Student: The target is shikimate kinase from Corynebacterium diphtheriae: MSGRVRPIVVLVGPPGSGKTTIGRRLANALNTSVVDSDVLIEQLQGKPCGVVFAELGEPNFRDLEAEVIDFALTTAGVVSLGGGAVTTESVRQKLRAQIVVWVDVSAAEGVRRTAVENSRPLLDTTNPLERYSELLAQRRDFYKEVADYRAHTDGRSPQQIVADILGFLETLR

The starting minibinder is: HESPEERAARKEARAVAKEVVKEDLKEYSSPDGVYAKNLKSGAVLVKVGKFVFVFTKEEAEELRKQ

A model of the two together, with the target as the first chain:
Amino acid sequence: MSGRVRPIVVLVGPPGSGKTTIGRRLANALNTSVVDSDVLIEQLQGKPCGVVFAELGEPNFRDLEAEVIDFALTTAGVVSLGGGAVTTESVRQKLRAQIVVWVDVSAAEGVRRTAVENSRPLLDTTNPLERYSELLAQRRDFYKEVADYRAHTDGRSPQQIVADILGFLETLR
Amino acid sequence: HESPEERAARKEARAVAKEVVKEDLKEYSSPDGVYAKNLKSGAVLVKVGKFVFVFTKEEAEELRKQ
Repeated sequence: MSGRVRPIVVLVGPPGSGKTTIGRRLANALNTSVVDSDVLIEQLQGKPCGVVFAELGEPNFRDLEAEVIDFALTTAGVVSLGGGAVTTESVRQKLRAQIVVWVDVSAAEGVRRTAVENSRPLLDTTNPLERYSELLAQRRDFYKEVADYRAHTDGRSPQQIVADILGFLETLR
Repeated sequence: HESPEERAARKEARAVAKEVVKEDLKEYSSPDGVYAKNLKSGAVLVKVGKFVFVFTKEEAEELRKQ
């Protein structure tokens, strides 16, 4: 993929962090498009990501996801990655060449926002907060590894978070 | 509703996807920035300008027959 277009910014972060909303608003502010890897997977499979994950199993889902992300990283706008994408080493390697923002949320707030969206860990437990906290603990080092900037979302409006990220992107000019 | 620009991009994306499947290409890239990826599943993703198009496995198989 030599001499190619790349994203202005890539958003990573756990389910419930608000990446989708922040991604759309950020793309609007930058007058560009947004590409979401989970949305592409849903379009490819004709099913919600949770159903795709359950049907394929995790190894096959991560393989499909990596192919989709490889494509998404050729686009010129804002790219938003599924919450588990960073667990794949090949994805982390490609992200080293990108400007990456970690859209972060506390476990308590993340569980509250994504009870329906986090289909696997939450569906497998009677204690969603404990399960979400375990998921976040497992992935936190990966978000930290790939990120150039961390935007904490607790107690902030989407507008405030977008302004924060825009401020960061301006420092890179 | 699809803009005229998006409609033209879709038509181009379909032509590229057809070439990708008929020629069994893993990737397609043009000097003007069109990019396509033939996934292991048989589905095809195509970028034309700012637009992204998805061709499912079933749609890609149909394109191969044409």

Tutor: All structures and outcomes here are computed predictions rather than measurements, so real binding may differ.

Student: Could K47->Q in the binder boost its affinity for the target?

Tutor: No, predicted binding falls. Glutamine still lies against the target's F71 and T75 but loses lysine's hydrogen bond to the backbone of target T74. A new backbone hydrogen bond from binder K50 to target S33 apparently does not compensate.

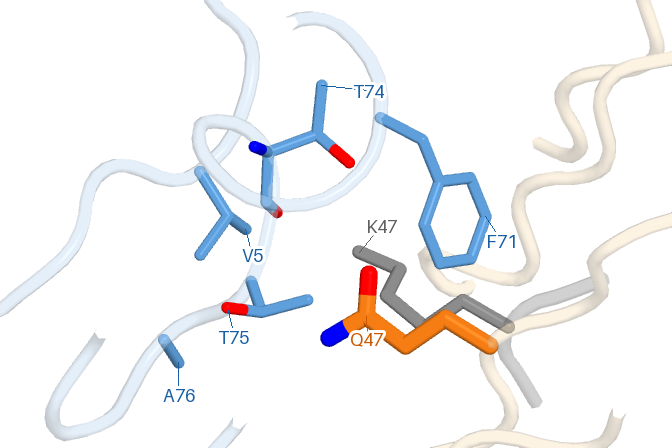
K47->Q, with the old side chain in gray, the new one in orange, and target residues including F71, T74 and T75 in blue. Each close-up shows one of several predicted models, with close polar atoms joined by dashes; the text follows the consensus of the predictions, so the two can differ.

Student: True or false: compared with the parent, our best design so far, K40->H + V46->M changes binding very little.

Tutor: False; modelled binding deteriorates. H40 keeps the backbone hydrogen bond to target E67 but loses lysine's packing against it. Position 46 only grazes target F71 either way. Neither mutation can be blamed individually.

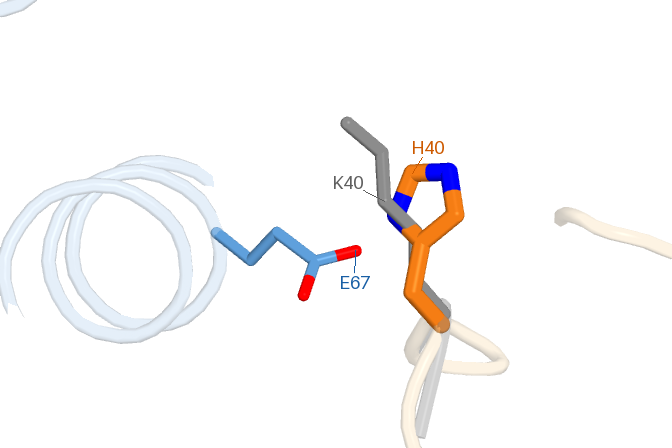
K40->H beside target E67.

Student: Is the binder improved by E27->S + K40->N + L45->F?

Tutor: It appears not; predicted binding worsens greatly. S27 removes a negative charge near target D70, and N40 adds a hydrogen bond to target E67. But F45 trades target L44 for L40, the binder shifts, and its K37 loses a salt bridge to target D70. The ring may be too bulky, though its effect is not isolated.

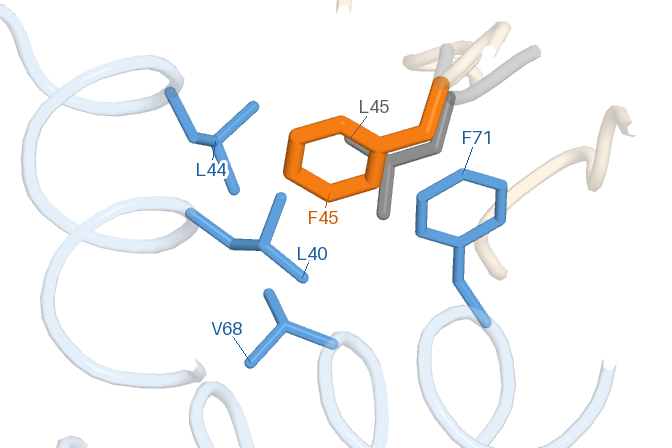
L45->F among target L40, L44, V68 and F71.

Student: Could K37->W + L39->M + V54->Q strengthen binding?

Tutor: No, binding is expected to weaken. W37 gives up the salt bridge to target D70, and M39 loses target L44. Q54 hydrogen-bonds to the backbone of target Q43, but the binder moves, and its Y35 and K47 both lose contact with target F71.

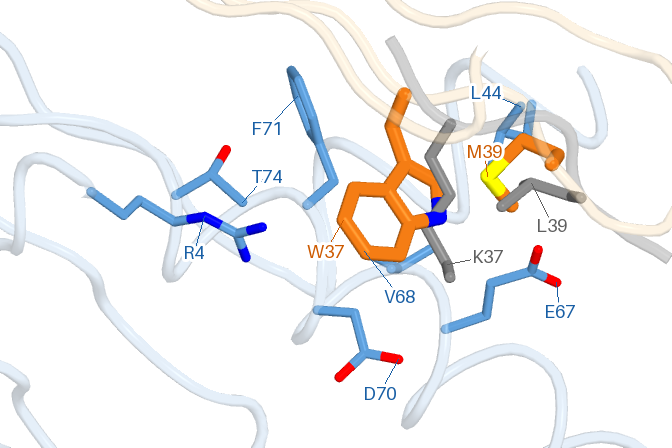
K37->W + L39->M near target L44, E67, D70, F71 and T74.

Student: True or false: L45->Q makes little difference.

Tutor: False; predicted binding deteriorates sharply. Leucine, on the binder's third strand, nestles against the target's L44, V68 and F71. With glutamine, no reliable bound arrangement emerges, suggesting that this hydrophobic patch tolerates a polar amide poorly.

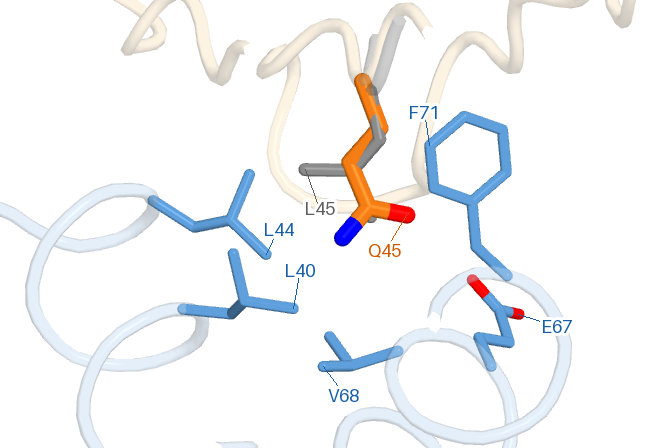
L45->Q with target L44, V68 and F71.

Student: Is the binder improved by K47->M?

Tutor: It appears not; computed binding worsens. Like glutamine, methionine keeps contact with target F71 and T75 but loses the bond to the T74 backbone, which suggests that a long hydrogen-bond donor matters here. Binder K37 also loses its salt bridge.

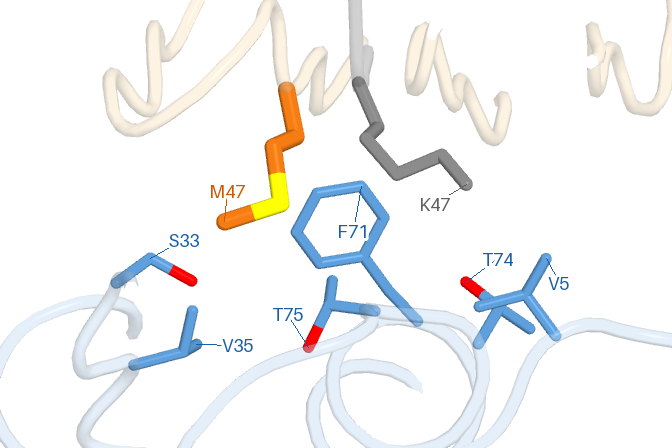
K47->M near target F71, T74 and T75.

Student: Could K37->L + F55->Y raise affinity?

Tutor: No, predicted affinity drops steeply. L37 retains target F71 but loses E67 and the D70 salt bridge. F55 only brushes target L44, and Y55 has no lasting contact. Binder K47 also loses its bond to target T74. Either mutation could be responsible.

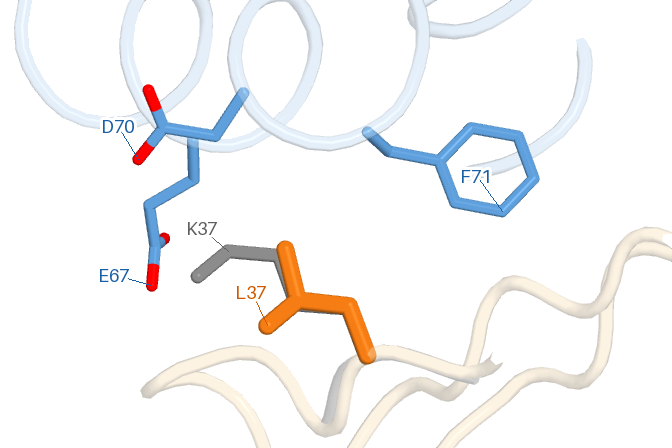
K37->L beside target E67, D70 and F71.

Student: True or false: K37->L + K47->V + K50->E leaves binding much like the parent's.

Tutor: False; modelled binding is far worse, and the binder cannot be placed with confidence. Leucine and valine cannot make the lysines' polar links to target D70 and T74, while E50 reverses a loop charge near target S33. These changes may add up.

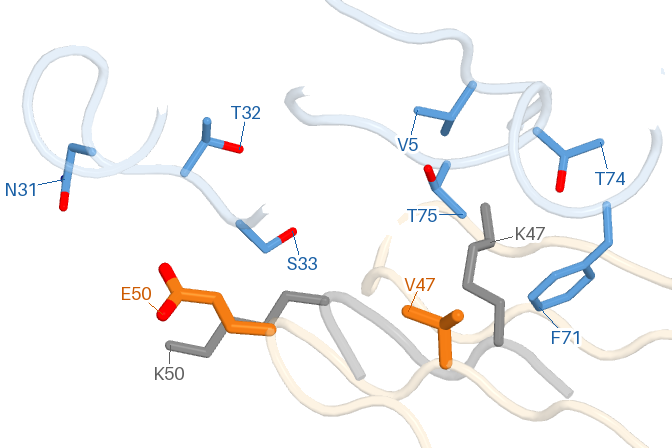
K47->V + K50->E with target S33, F71, T74 and T75.

Student: Is the binder improved by P4->E + L39->I + K47->R?

Tutor: It appears so in the predictions, and this design becomes the parent. R47 keeps lysine's contacts, including the bond to target T74, and also reaches target V5, plausibly because arginine is a longer donor. I39 keeps target E67 but leaves L44, which binder A43 now touches. Binder K37 loses its packing against target D70. Position 4, in the helix, has no stable contact before or after.

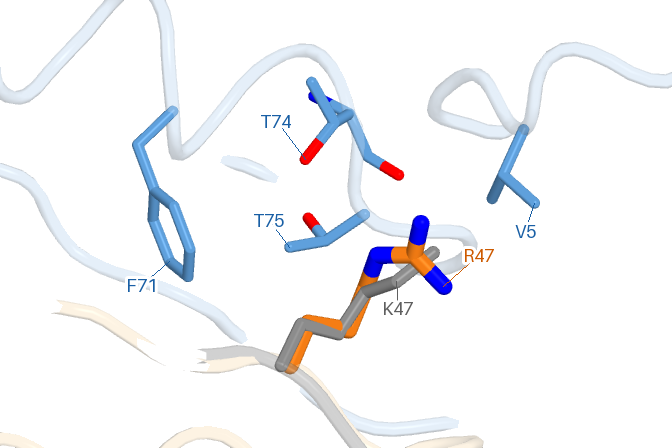
K47->R among target V5, F71, T74 and T75.

Student: Could T56->H boost this new parent's affinity?

Tutor: No, a large loss is predicted. This loop threonine only skims target Q43 and L44, whereas histidine presses against L44 and hydrogen-bonds to its backbone. Binder A43 loses its contact there, but the contacts hardly explain so large a drop.

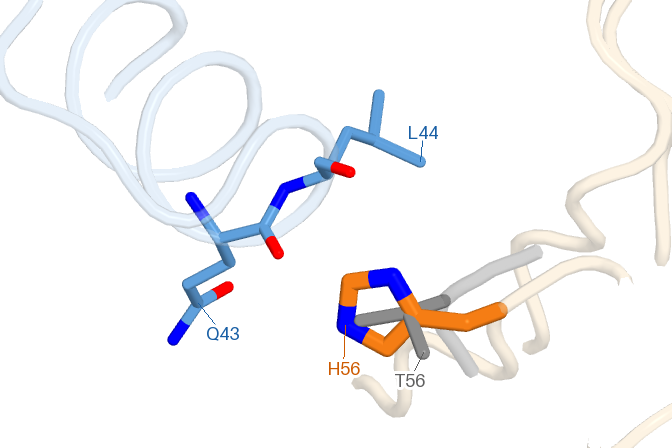
T56->H beside target Q43 and L44.

Student: True or false: the reversal I39->L changes binding very little.

Tutor: False; computed binding deteriorates. Leucine keeps target E67 and regains L44, while binder A43 loses it. This isolates isoleucine as the preferred residue in this parent, perhaps because its beta-branched shape suits a strand.

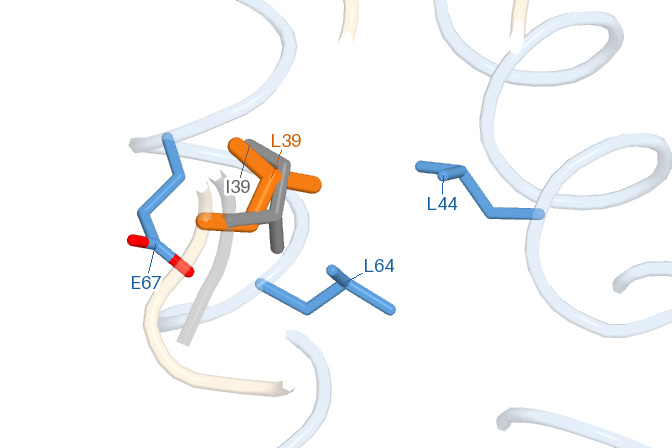
I39->L with target L44, L64 and E67.

Student: Is the binder improved by V46->D?

Tutor: It appears not; predicted binding worsens. Both residues are marginal to target F71, yet binder K37 loses target E67 and F71, and binder I39 replaces A43 against target L44. Aspartate, a poor strand former, may disturb the sheet.

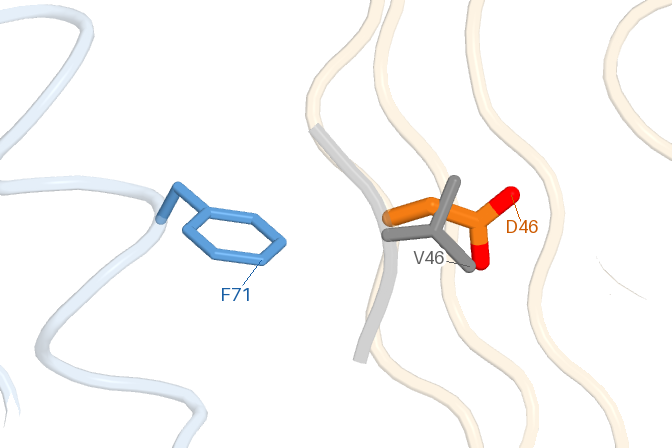
V46->D near target F71.

Student: Could L45->A tighten binding?

Tutor: No, binding is expected to weaken. Alanine still touches target F71 but no longer reaches L44, probably leaving the patch underfilled. Binder I39 gains target L44 and binder S41 hydrogen-bonds to target Q45, apparently without making up the loss.

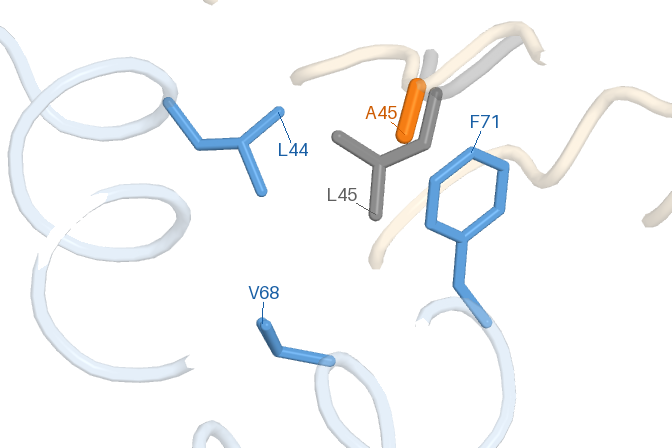
L45->A facing target L44, V68 and F71.

Student: True or false: A43->G hardly alters binding.

Tutor: False; predicted binding improves, and the mutation is carried forward. Without alanine's methyl group, this third-strand position largely lets go of target L44, and binder I39 settles against it. Glycine may allow a better fit, but that I39 contact also appears in poorer designs, so it is not a full explanation.

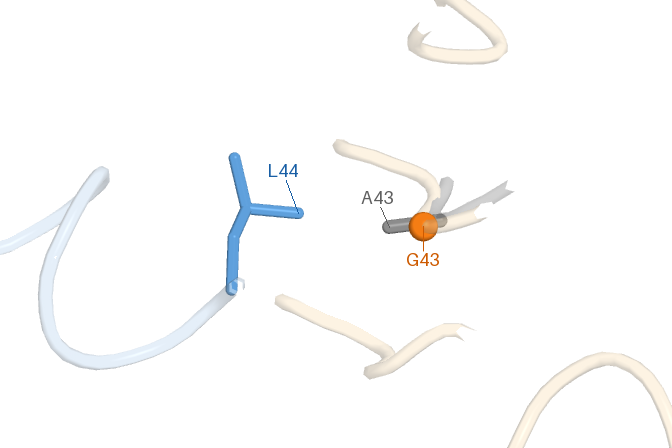
A43->G beside target L44.

Student: Is the binder improved by K37->L + S41->T?

Tutor: It appears so; modelled binding strengthens, and both mutations join the parent. L37 keeps lysine's contacts with target E67 and F71. T41 loses serine's hydrogen bond to target Q45 and only skirts Q45 and L64. Unlike in the earlier K37->L designs, this parent has no salt bridge at 37 to lose, which may make leucine affordable. The contacts do not show which mutation brings the gain.

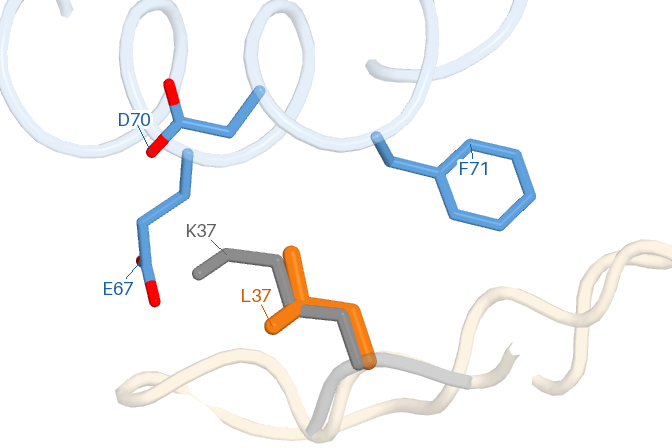
K37->L with target E67, D70 and F71.

Student: Could T41->N + L45->V + F55->V increase affinity?

Tutor: No, predicted affinity falls. The shorter V45 keeps target L44 and F71 but loses V68, while binder positions 41 and 55 remain peripheral. Underfilling would fit the alanine result, although the other mutations may contribute.

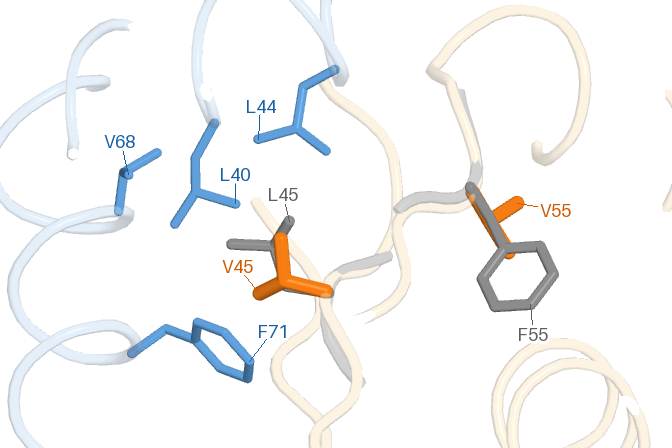
L45->V + F55->V near target L40, L44, V68 and F71.

Student: True or false: K40->H alone changes binding very little.

Tutor: True, as modelled, so the parent stays. Histidine preserves lysine's contacts with target E67, adds another hydrogen bond to it and reaches target D63. Binder K26 also gains a salt bridge to target E67. These polar gains may merely replace interactions with water.

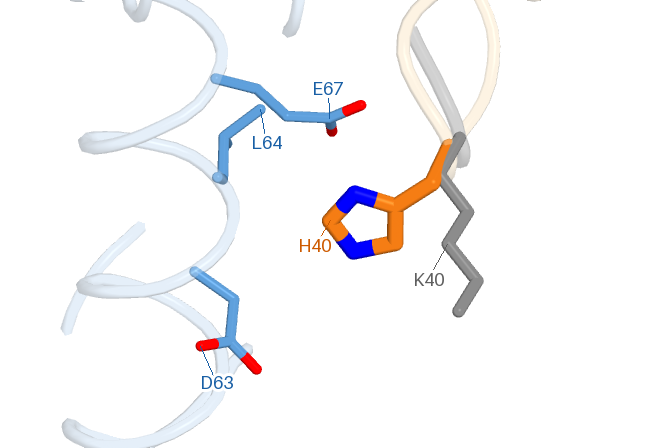
K40->H beside target D63, L64 and E67.

Student: Which design is best overall?

Tutor: The one carrying P4->E + K37->L + L39->I + S41->T + A43->G + K47->R. It is predicted to bind far better than the start, with a confidently modelled interface: HESEEERAARKEARAVAKEVVKEDLKEYSSPDGVYALNIKTGGVLVRVGKFVFVFTKEEAEELRKQ

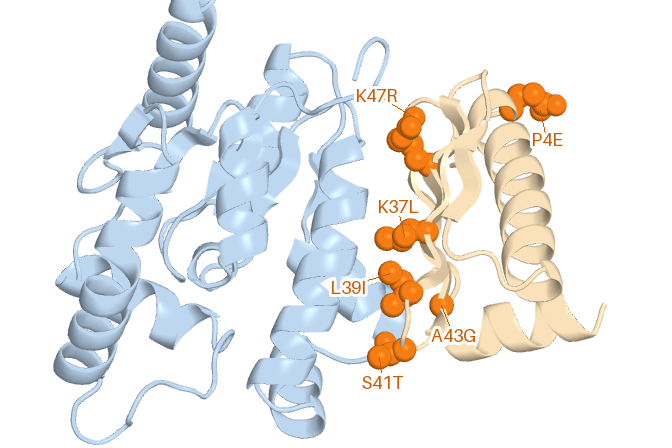
The final complex, with the target in pale blue, the binder in pale orange and side chains that differ from the start as orange spheres.

Student: What does this target want from a binder?

Tutor: The predictions favor a sheet that lays hydrophobic side chains across the target's helices, around L44 and F71. Binder Y35, L37 and V52 meet target F71, while binder I39 and V54 meet target L44. Binder L45 spans both and reaches target V68, and designs with smaller, aromatic or polar residues at 45 all fare worse. Isoleucine is preferred to leucine at binder position 39, and glycine to alanine at 43.

At the edges, they favor a long hydrogen-bond donor such as binder R47 reaching the backbone of target T74, and the best design keeps the backbone bond from binder position 40 to target E67. They argue against aspartate at binder position 46 and histidine at 56, and against assuming that an extra hydrogen bond is a gain. Leucine at binder position 37 appears in both better and much worse designs, so it needs judging together with its neighbors.